# An antibody Fv against a six-bladed beta-propeller

The target is a six-bladed beta-propeller from a Verrucomicrobiota bacterium.

Target sequence: MRQRAPRLGNERKRPGQFDLPHSIAIDGDQVYVGDRENARIQIFGLNGGYLDEWKLGNPYGLFITRDHFIYMSDAIAGRILKINRDGKIVGVLEGPAPDKGRHFDPHSLAVDKDNSIFTAEVLPWRAQKFRLR

Starting Fv, with VH and VL each numbered sequentially: VH: DVQLQESGPSLVKPSQTLSLTCSVTGDSITSDYWSWIRKFPGNRLEYMGYVTKGGSTYYNPSLKSRISITRDTSKNQYYLDLNSVTTEDTATYYCANRNLNYWGQGTLVTVSA VL: DIVLTQSPATLSVTPGNSVSLSCRASQSVFQLLHWYQQKSHESPRLLIKFIDSRESGIPSRFSGSGSGTDFTLSINSVETEDFGMYFCQQDLDRLLTFGGGTKLEIK

Folding the sequences together gives this model.
């Protein structure tokens, strides 16, 4: 017997609805979902209940460190945001775009235990490492 | 060096479509996100919208029914079309990358009968 | 829309004196606030990004400060080349918005 998957809803902009979600990350009992085309991060409980949203740009990738910071890459704006659990931006990395004026294009990211940021970019098809100072 | 240059008519009649071209040199237009901005008489700047590397667009809601931003990657150009213009669309039009650190020189477009 | 209100609209100064230009946002834009200069018959030029980071080639007499909703561009010892329009700009929202500008003119 096939069980029907929960419907995400037809109105893509409402709380709990999505337009091209690209990323998900969990920290404790909260689930952070990058709702890229609606330019927001949505926050849910582990049971899927909607809790909040943050309109902080276009979330292409999400990574959460053990000290509870949410790192969001935004390829449209060419940057990475460090966000605390209150939804406040506490750091910005604009990336060392190559000297040739290329747009920094972080589509996905990871952060290691030493807070080095690793990115994957769709154009120009490269991976980069950054340290926060 | 990335350089941008606007081109198109300097005079457009009301109710017509304003059409501008931005020619980009020094890099491929597929390597960045590209914008149109205008400056009205009286120095008010208005962001009009952008086109992404993949060709998707975002438009200022105040212009959404009238604006189109397109590109031709083979010519390394992107375009602004603004439909149904009025005298209130008289402005200097700029092309720029999305992050606004490279700008064209601007072109004044006057909408007048 | 995020509204940026700049004051004063016009600021007259004798070269050599220092000035401060104000930008106030209708909501917090965090650090996502930038400053542009536009001289007559030129395109806007990015001066300062992320509140206080000067672009390459921008003289050290330009500095930015502030947080959240209130921001200041300071020009220490204004030079004759500094006269023109100054705009703040936010990019927290996909709809980028600019302040109404401050005209810096010779007294």
């Amino acid at each position: 017997m096939r069980q029907r998957a929960p419907r995400l809803g037809n109105e893509r902009k409402r709380p709990g609805q999505f337009d091209l979600p690209h990323s998900i990350a969990i920290d404790g009992d909260q689930v952070y979902v990058g709702d890229r085309e609606n330019a927001r991060i949505q926050i849910f409980g582990l049971n899927g209940g909607y809790l909040d949203e943050w309109k902080l740009g276009n979330p292409y990738g999400l990574f959460i460190t053990r000290d509870h910071f949410i790192y969001m890459s935004d390829a449209i704006a060419g940057r990475i945001l460090k966000i605390n659990r209150d939804g406040k931006i506490v750091g910005v990395l604009e990336g060392p775009a190559p000297d040739k004026g290329r747009h920094f294009d972080p589509h996905s990211l990871a952060v290691d235990k030493d807070n080095s940021i690793f990115t994957a970019e769709v154009l120009p098809w490269r991976a980069q490492k950054f340290r926060l100072r | 060096d990335v350089q941008l240059q606007e081109s198109g008519p300097s005079l457009v009649k009301p109710s017509q479509t304003l059409s501008l071209t931005c020619s980009v040199t020094g890099d491929s237009i597929t390597s960045d996100y590209w914008s149109w901005i205008r400056k009205f008489p009286g120095n008010r700047l208005e962001y009009m919208g952008y086109v992404t590397k993949g060709g998707s667009t975002y438009y200022n809601p105040s212009l959404k029914s009238r604006i189109s931003i397109t590109r031709d990657t083979s010519k390394n150009q992107y375009y602004l079309d603004l439909n149904s213009v009025t005298t209130e669309d008289t402005a200097t039009y700029y092309c720029a990358n999305r992050n606004l650190n490279y700008w064209g020189q601007g072109t004044l477009v006057t909408v007048s009968a | 829309d995020i509204v940026l209100t700049q004051s004063p609209a016009t600021l007259s100064v004798t070269p050599g004196n220092s000035v401060s230009l104000s930008c106030r946002a209708s909501q917090s834009v965090f650090q996502l606030l930038h400053w542009y200069q536009q001289k007559s018959h030129e395109s806007p030029r990015l001066l300062i990004k992320f509140i206080d980071s000067r672009e390459s080639g921008i003289p050290s007499r330009f500095s930015g400060s502030g947080s959240g909703t209130d921001f200041t561009l300071s020009i220490n010892s204004v030079e004759t080349e500094d006269f023109g329009m100054y705009f703040c700009q936010q990019d927290l929202d996909r709809l980028l918005t600019f302040g109404g500008g401050t005209k810096l003119e010779i007294k």

All structures here are computed, and the effect of each swap is inferred from how a prediction model rates the interface, not from measurement.

## Around target residues A75 to I89

Step 1. VH R98 in CDR-H3 rests against target I76 and A77, near the like charge of R79. What does VH R98→W do?

Result: Binding becomes far less likely, by the model, which cannot place the Fv reliably. The charge repulsion would be gone, but a rigid indole may not fit where flexible arginine does.

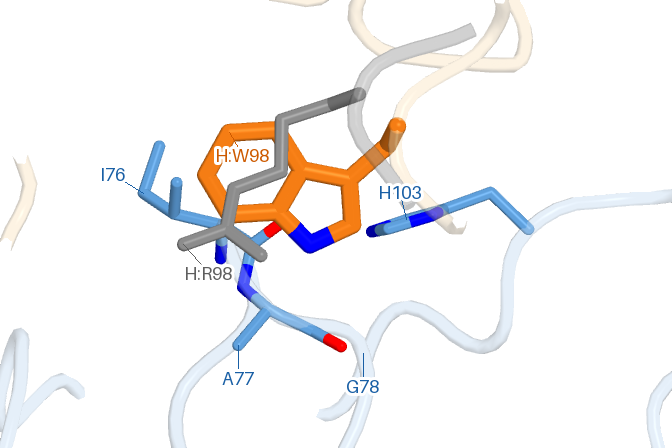
VH R98→W overlaid on the earlier pose, with the old side chain gray, the new one orange, and target I76, A77 and H103 blue. Throughout, dashed lines are the polar contacts of just the one model drawn; the discussion ignores those that don't recur across predictions.

Step 2. VL L32 in CDR-L1 lies against target R79 and I89. How does VL L32→I compare?

Result: The swap is expected to reduce affinity sharply, and no dependable pose emerges. Isoleucine is just as nonpolar but branches nearer the backbone, so shape probably matters here.

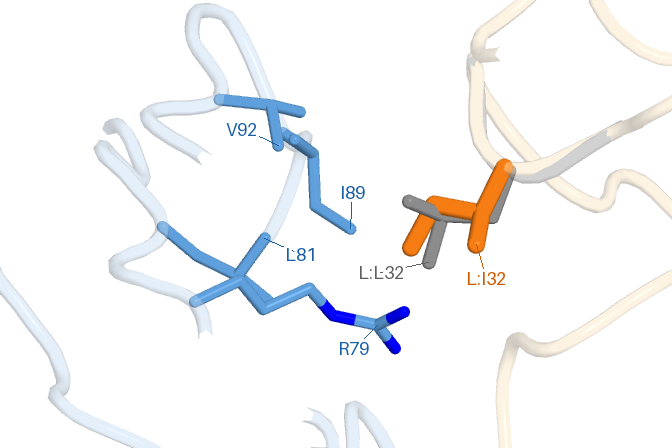
VL L32→I overlaid on the earlier pose, near target R79 and I89.

Step 3. The ring of VH Y33 in CDR-H1 contacts target A75 and I76. What follows from VH Y33→M?

Result: By the model, this variant is much less likely to bind, and its placement is uncertain. Methionine lacks both the ring and the hydroxyl, and either could matter.

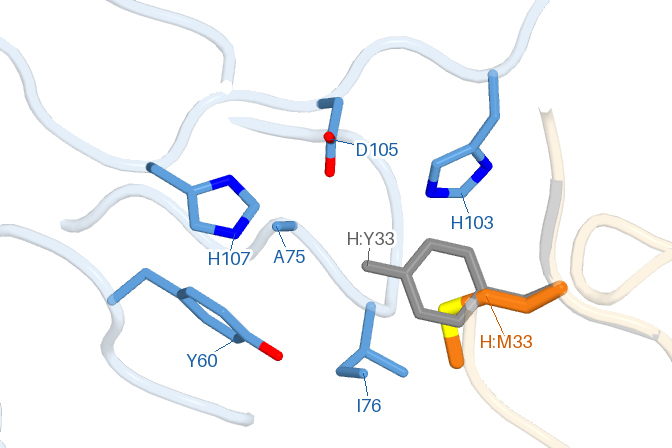
VH Y33→M overlaid on the earlier pose, near target A75 and I76.

Step 4. At the same contact with target A75 and I76, what about VH Y33→F?

Result: Predicted affinity again falls steeply, with no trustworthy pose. Since a ring alone is insufficient, the hydroxyl missing from both variants seems important, though the starting contacts do not show why.

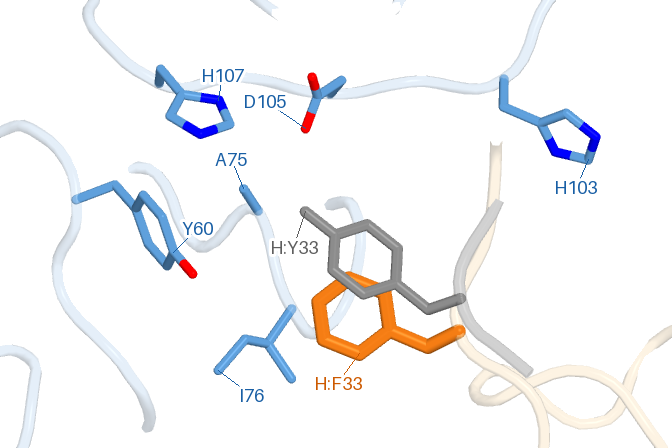
VH Y33→F beside target A75, I76 and D105.

Step 5. VL D91 in CDR-L3 forms a salt bridge with target R79 and hydrogen-bonds to it through its own backbone. What is the effect of VL D91→E?

Result: A large loss of affinity is expected, and the complex is poorly defined. The charge is unchanged, so the extra methylene probably puts the carboxylate out of position.

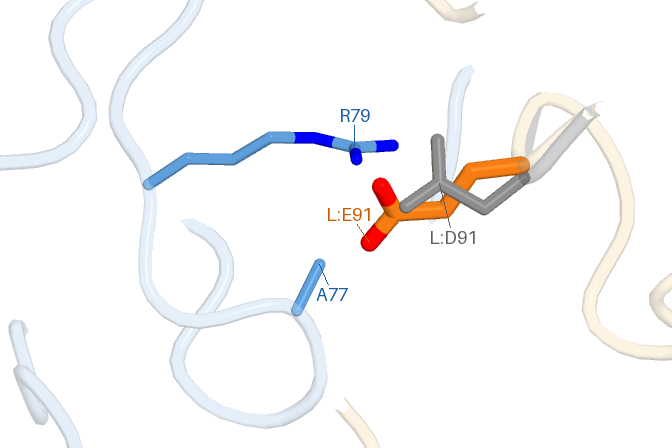
VL D91→E overlaid on the earlier pose, near target A77 and R79.

Step 6. VL Q31 in CDR-L1 touches target I89 and hydrogen-bonds to its backbone. How does VL Q31→K fare?

Result: The model rates it less likely to bind and settles on no clear pose. Lysine can donate hydrogen bonds, but its length and charge may suit this backbone less than a neutral amide does. The starting Fv remains the working design.

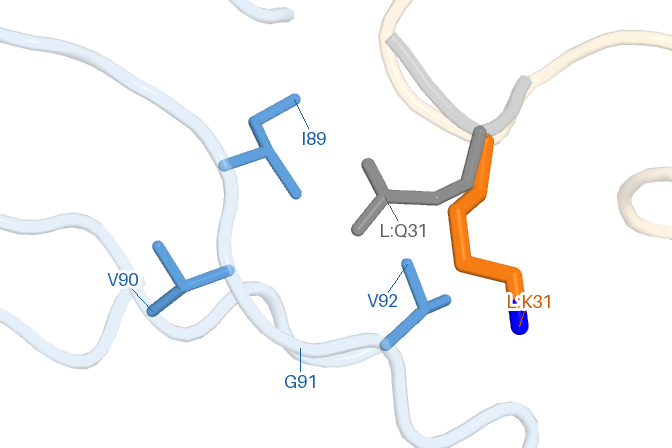
VL Q31→K overlaid on the earlier pose, along target I89 to V92.

## The VH loops, facing target I76 and H103

Step 7. VH D32 in CDR-H1 sits against target H103 and hydrogen-bonds to it. What happens with VH D32→N?

Result: This swap is expected to enhance affinity and joins the working design. VH N32 hydrogen-bonds to the backbone of target G101 and contacts R102 and H103. Its amide can donate a hydrogen bond, unlike a carboxylate, which may explain the gain.

Elsewhere, VH Y33 gains a hydrogen bond to the target's A75 backbone, and VH K53 now touches target H103 and bonds to its backbone. VL R94 loses its contacts with target E37 and A39.

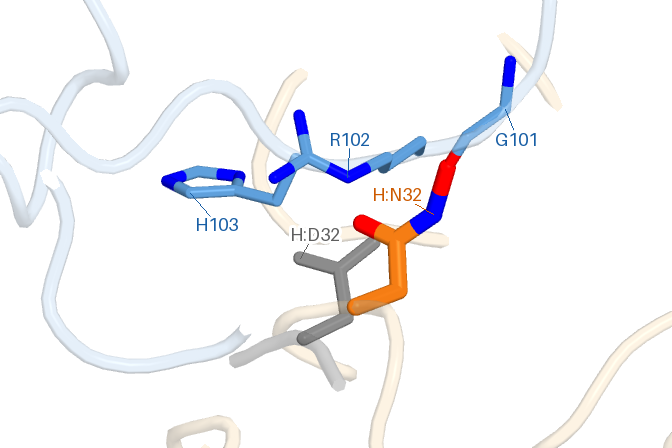
VH D32→N beside target G101, R102 and H103.

Step 8. VH Y50 in CDR-H2 leans on target I76. What does VH Y50→W change?

Result: The variant is far less likely than the working design to bind, by the model, and has no reliable pose. The larger ring system may crowd I76 or neighbouring binder residues.

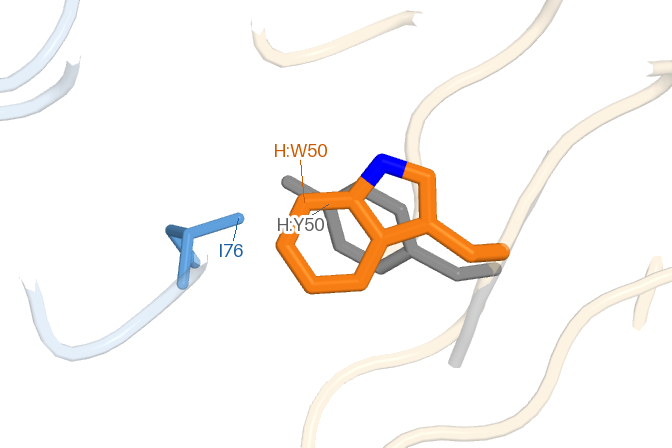
VH Y50→W overlaid on the earlier pose, near target I76.

Step 9. VH N32 bonds to the target's G101 backbone and touches R102 and H103. How does VH N32→G turn out?

Result: Expected affinity drops greatly. Glycine makes no lasting target contact, and the pose shifts. VH Y33 and Y102 lose hydrogen bonds to the backbones of target A75 and K100, respectively, and VH K53 stops resting on H103. The asparagine apparently helps hold its neighbours in place.

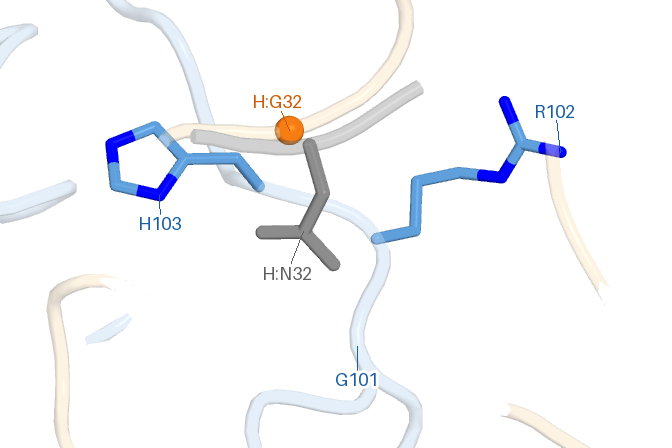
VH N32→G beside target G101, R102 and H103.

Step 10. In the working design, VH R98 hydrogen-bonds to the target's I76 backbone and contacts I76, A77 and H103. What comes of VH R98→L?

Result: The model finds binding much less likely and the placement unclear. With both tryptophan and leucine faring poorly, the position seems to need arginine's reach and polar tip as well as nonpolar contact.

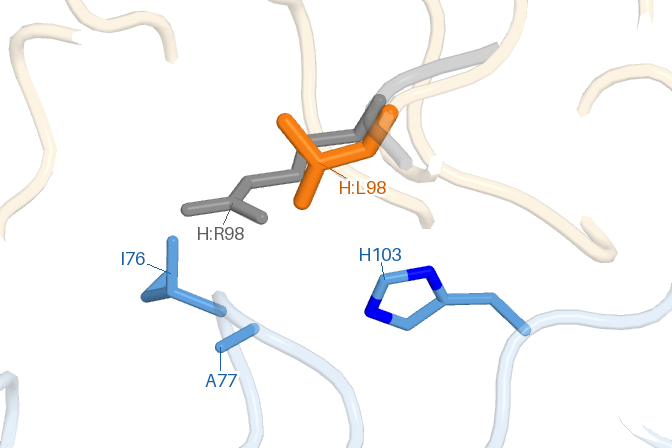
VH R98→L overlaid on the earlier pose, near target I76, A77 and H103.

## The VL loops, facing target R79 and I89

Step 11. VL Q31 still bonds to the target's I89 backbone, and touches both I89 and V92. What does VL Q31→L do?

Result: It is expected to reduce affinity greatly, leaving no convincing pose. Leucine matches the nonpolar neighbours, but its side chain cannot hydrogen-bond. Together with the lysine result, this suggests that the amide matters.

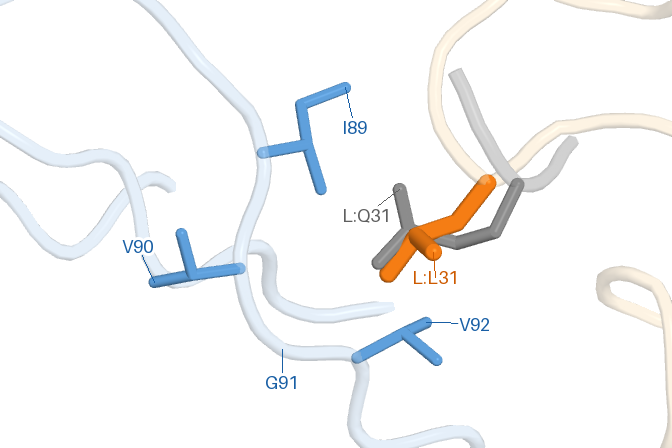
VL Q31→L along target I89 to V92.

Step 12. VL D91 retains its salt bridge and hydrogen bond with target R79. How does VL D91→Y compare?

Result: Binding is far less likely, by the model, and the Fv's position is uncertain. Tyrosine removes the charge and adds bulk. Given the glutamate result, R79 appears to favor a partner that is both acidic and short.

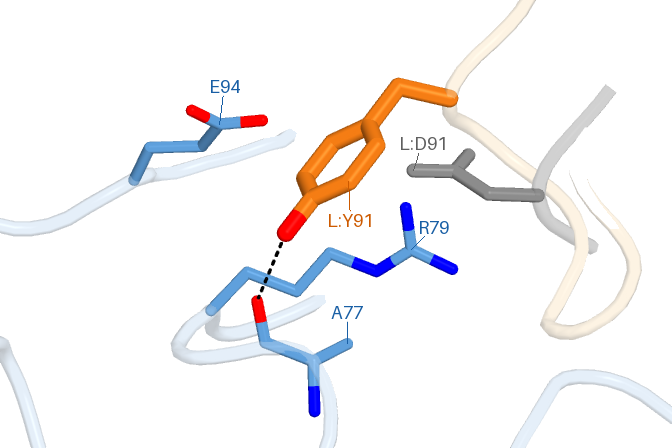
VL D91→Y near target A77, R79 and E94.

## From target V92 to L123

Step 13. VH Y102 in CDR-H3 hydrogen-bonds to the backbones of target D99, K100 and G101, and lies against the latter two. What follows from VH Y102→S?

Result: A steep fall in affinity is predicted, without a dependable pose. Serine keeps a hydroxyl but is probably too short to reach this loop, and has no ring to lay against it.

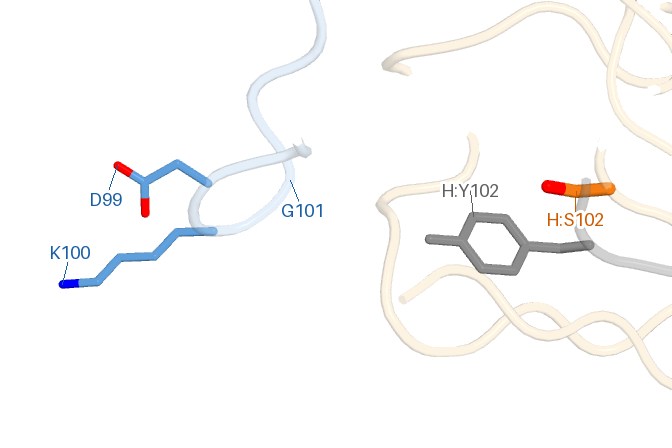
VH Y102→S beside target D99, K100 and G101.

Step 14. VL F50 in CDR-L2 covers target V92 and E94. What is the effect of VL F50→S?

Result: The model makes this variant much less likely to bind and cannot position it firmly. A small polar residue presumably leaves V92 and the carbon chain of E94 uncovered.

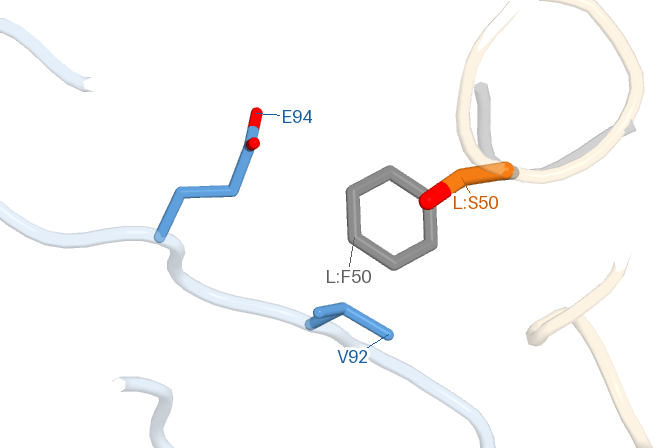
VL F50→S overlaid on the earlier pose, near target V92 and E94.

Step 15. VH K53 in CDR-H2 hydrogen-bonds to the backbones of target H103 and L123, and touches both residues and D105. How does VH K53→E fare?

Result: The swap is expected to enhance affinity and is kept. Glutamate still contacts L123, but lacks lysine's hydrogen bonds and sits near the like charge of D105. VH Y33 also loses hydrogen bonds to target D105 and the A75 backbone. These contacts do not explain the gain.

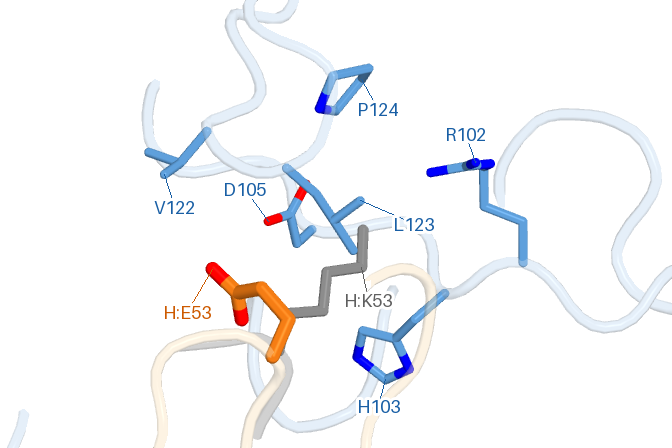
VH K53→E near target H103, D105 and L123.

## What the predictions favor

The best design carries VH D32→N/K53→E. By the model, it is far more likely to bind than the starting Fv, though its interface is predicted with only moderate confidence.

Final Fv: VH: DVQLQESGPSLVKPSQTLSLTCSVTGDSITSNYWSWIRKFPGNRLEYMGYVTEGGSTYYNPSLKSRISITRDTSKNQYYLDLNSVTTEDTATYYCANRNLNYWGQGTLVTVSA VL: DIVLTQSPATLSVTPGNSVSLSCRASQSVFQLLHWYQQKSHESPRLLIKFIDSRESGIPSRFSGSGSGTDFTLSINSVETEDFGMYFCQQDLDRLLTFGGGTKLEIK

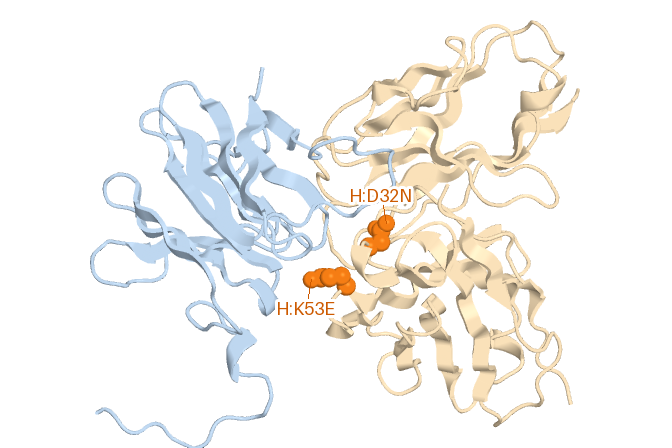
The final complex, with the target pale blue, the binder pale orange and the changed side chains as orange spheres.

The predictions favor polar groups that reach the target's backbone: asparagine at VH 32 for G101, tyrosine at VH 102 for the D99–G101 loop, arginine at VH 98 for I76, and glutamine at VL 31 for I89. Target R79 is best served by a short acid, aspartate, at VL 91. At VH 53, glutamate is preferred to lysine, for unclear reasons.

Nonpolar contacts appear to need particular shapes: tyrosines at VH 33 and 50 around target I76, leucine at VL 32 against R79 and I89, and phenylalanine at VL 50 over V92 and E94.

The model argues against trading these hydrogen-bonding side chains for nonpolar ones, putting tryptophan beside I76, or cutting contact residues down to serine or glycine. Even close substitutes, such as VH Y33→F, VL L32→I and VL D91→E, are expected to reduce affinity sharply.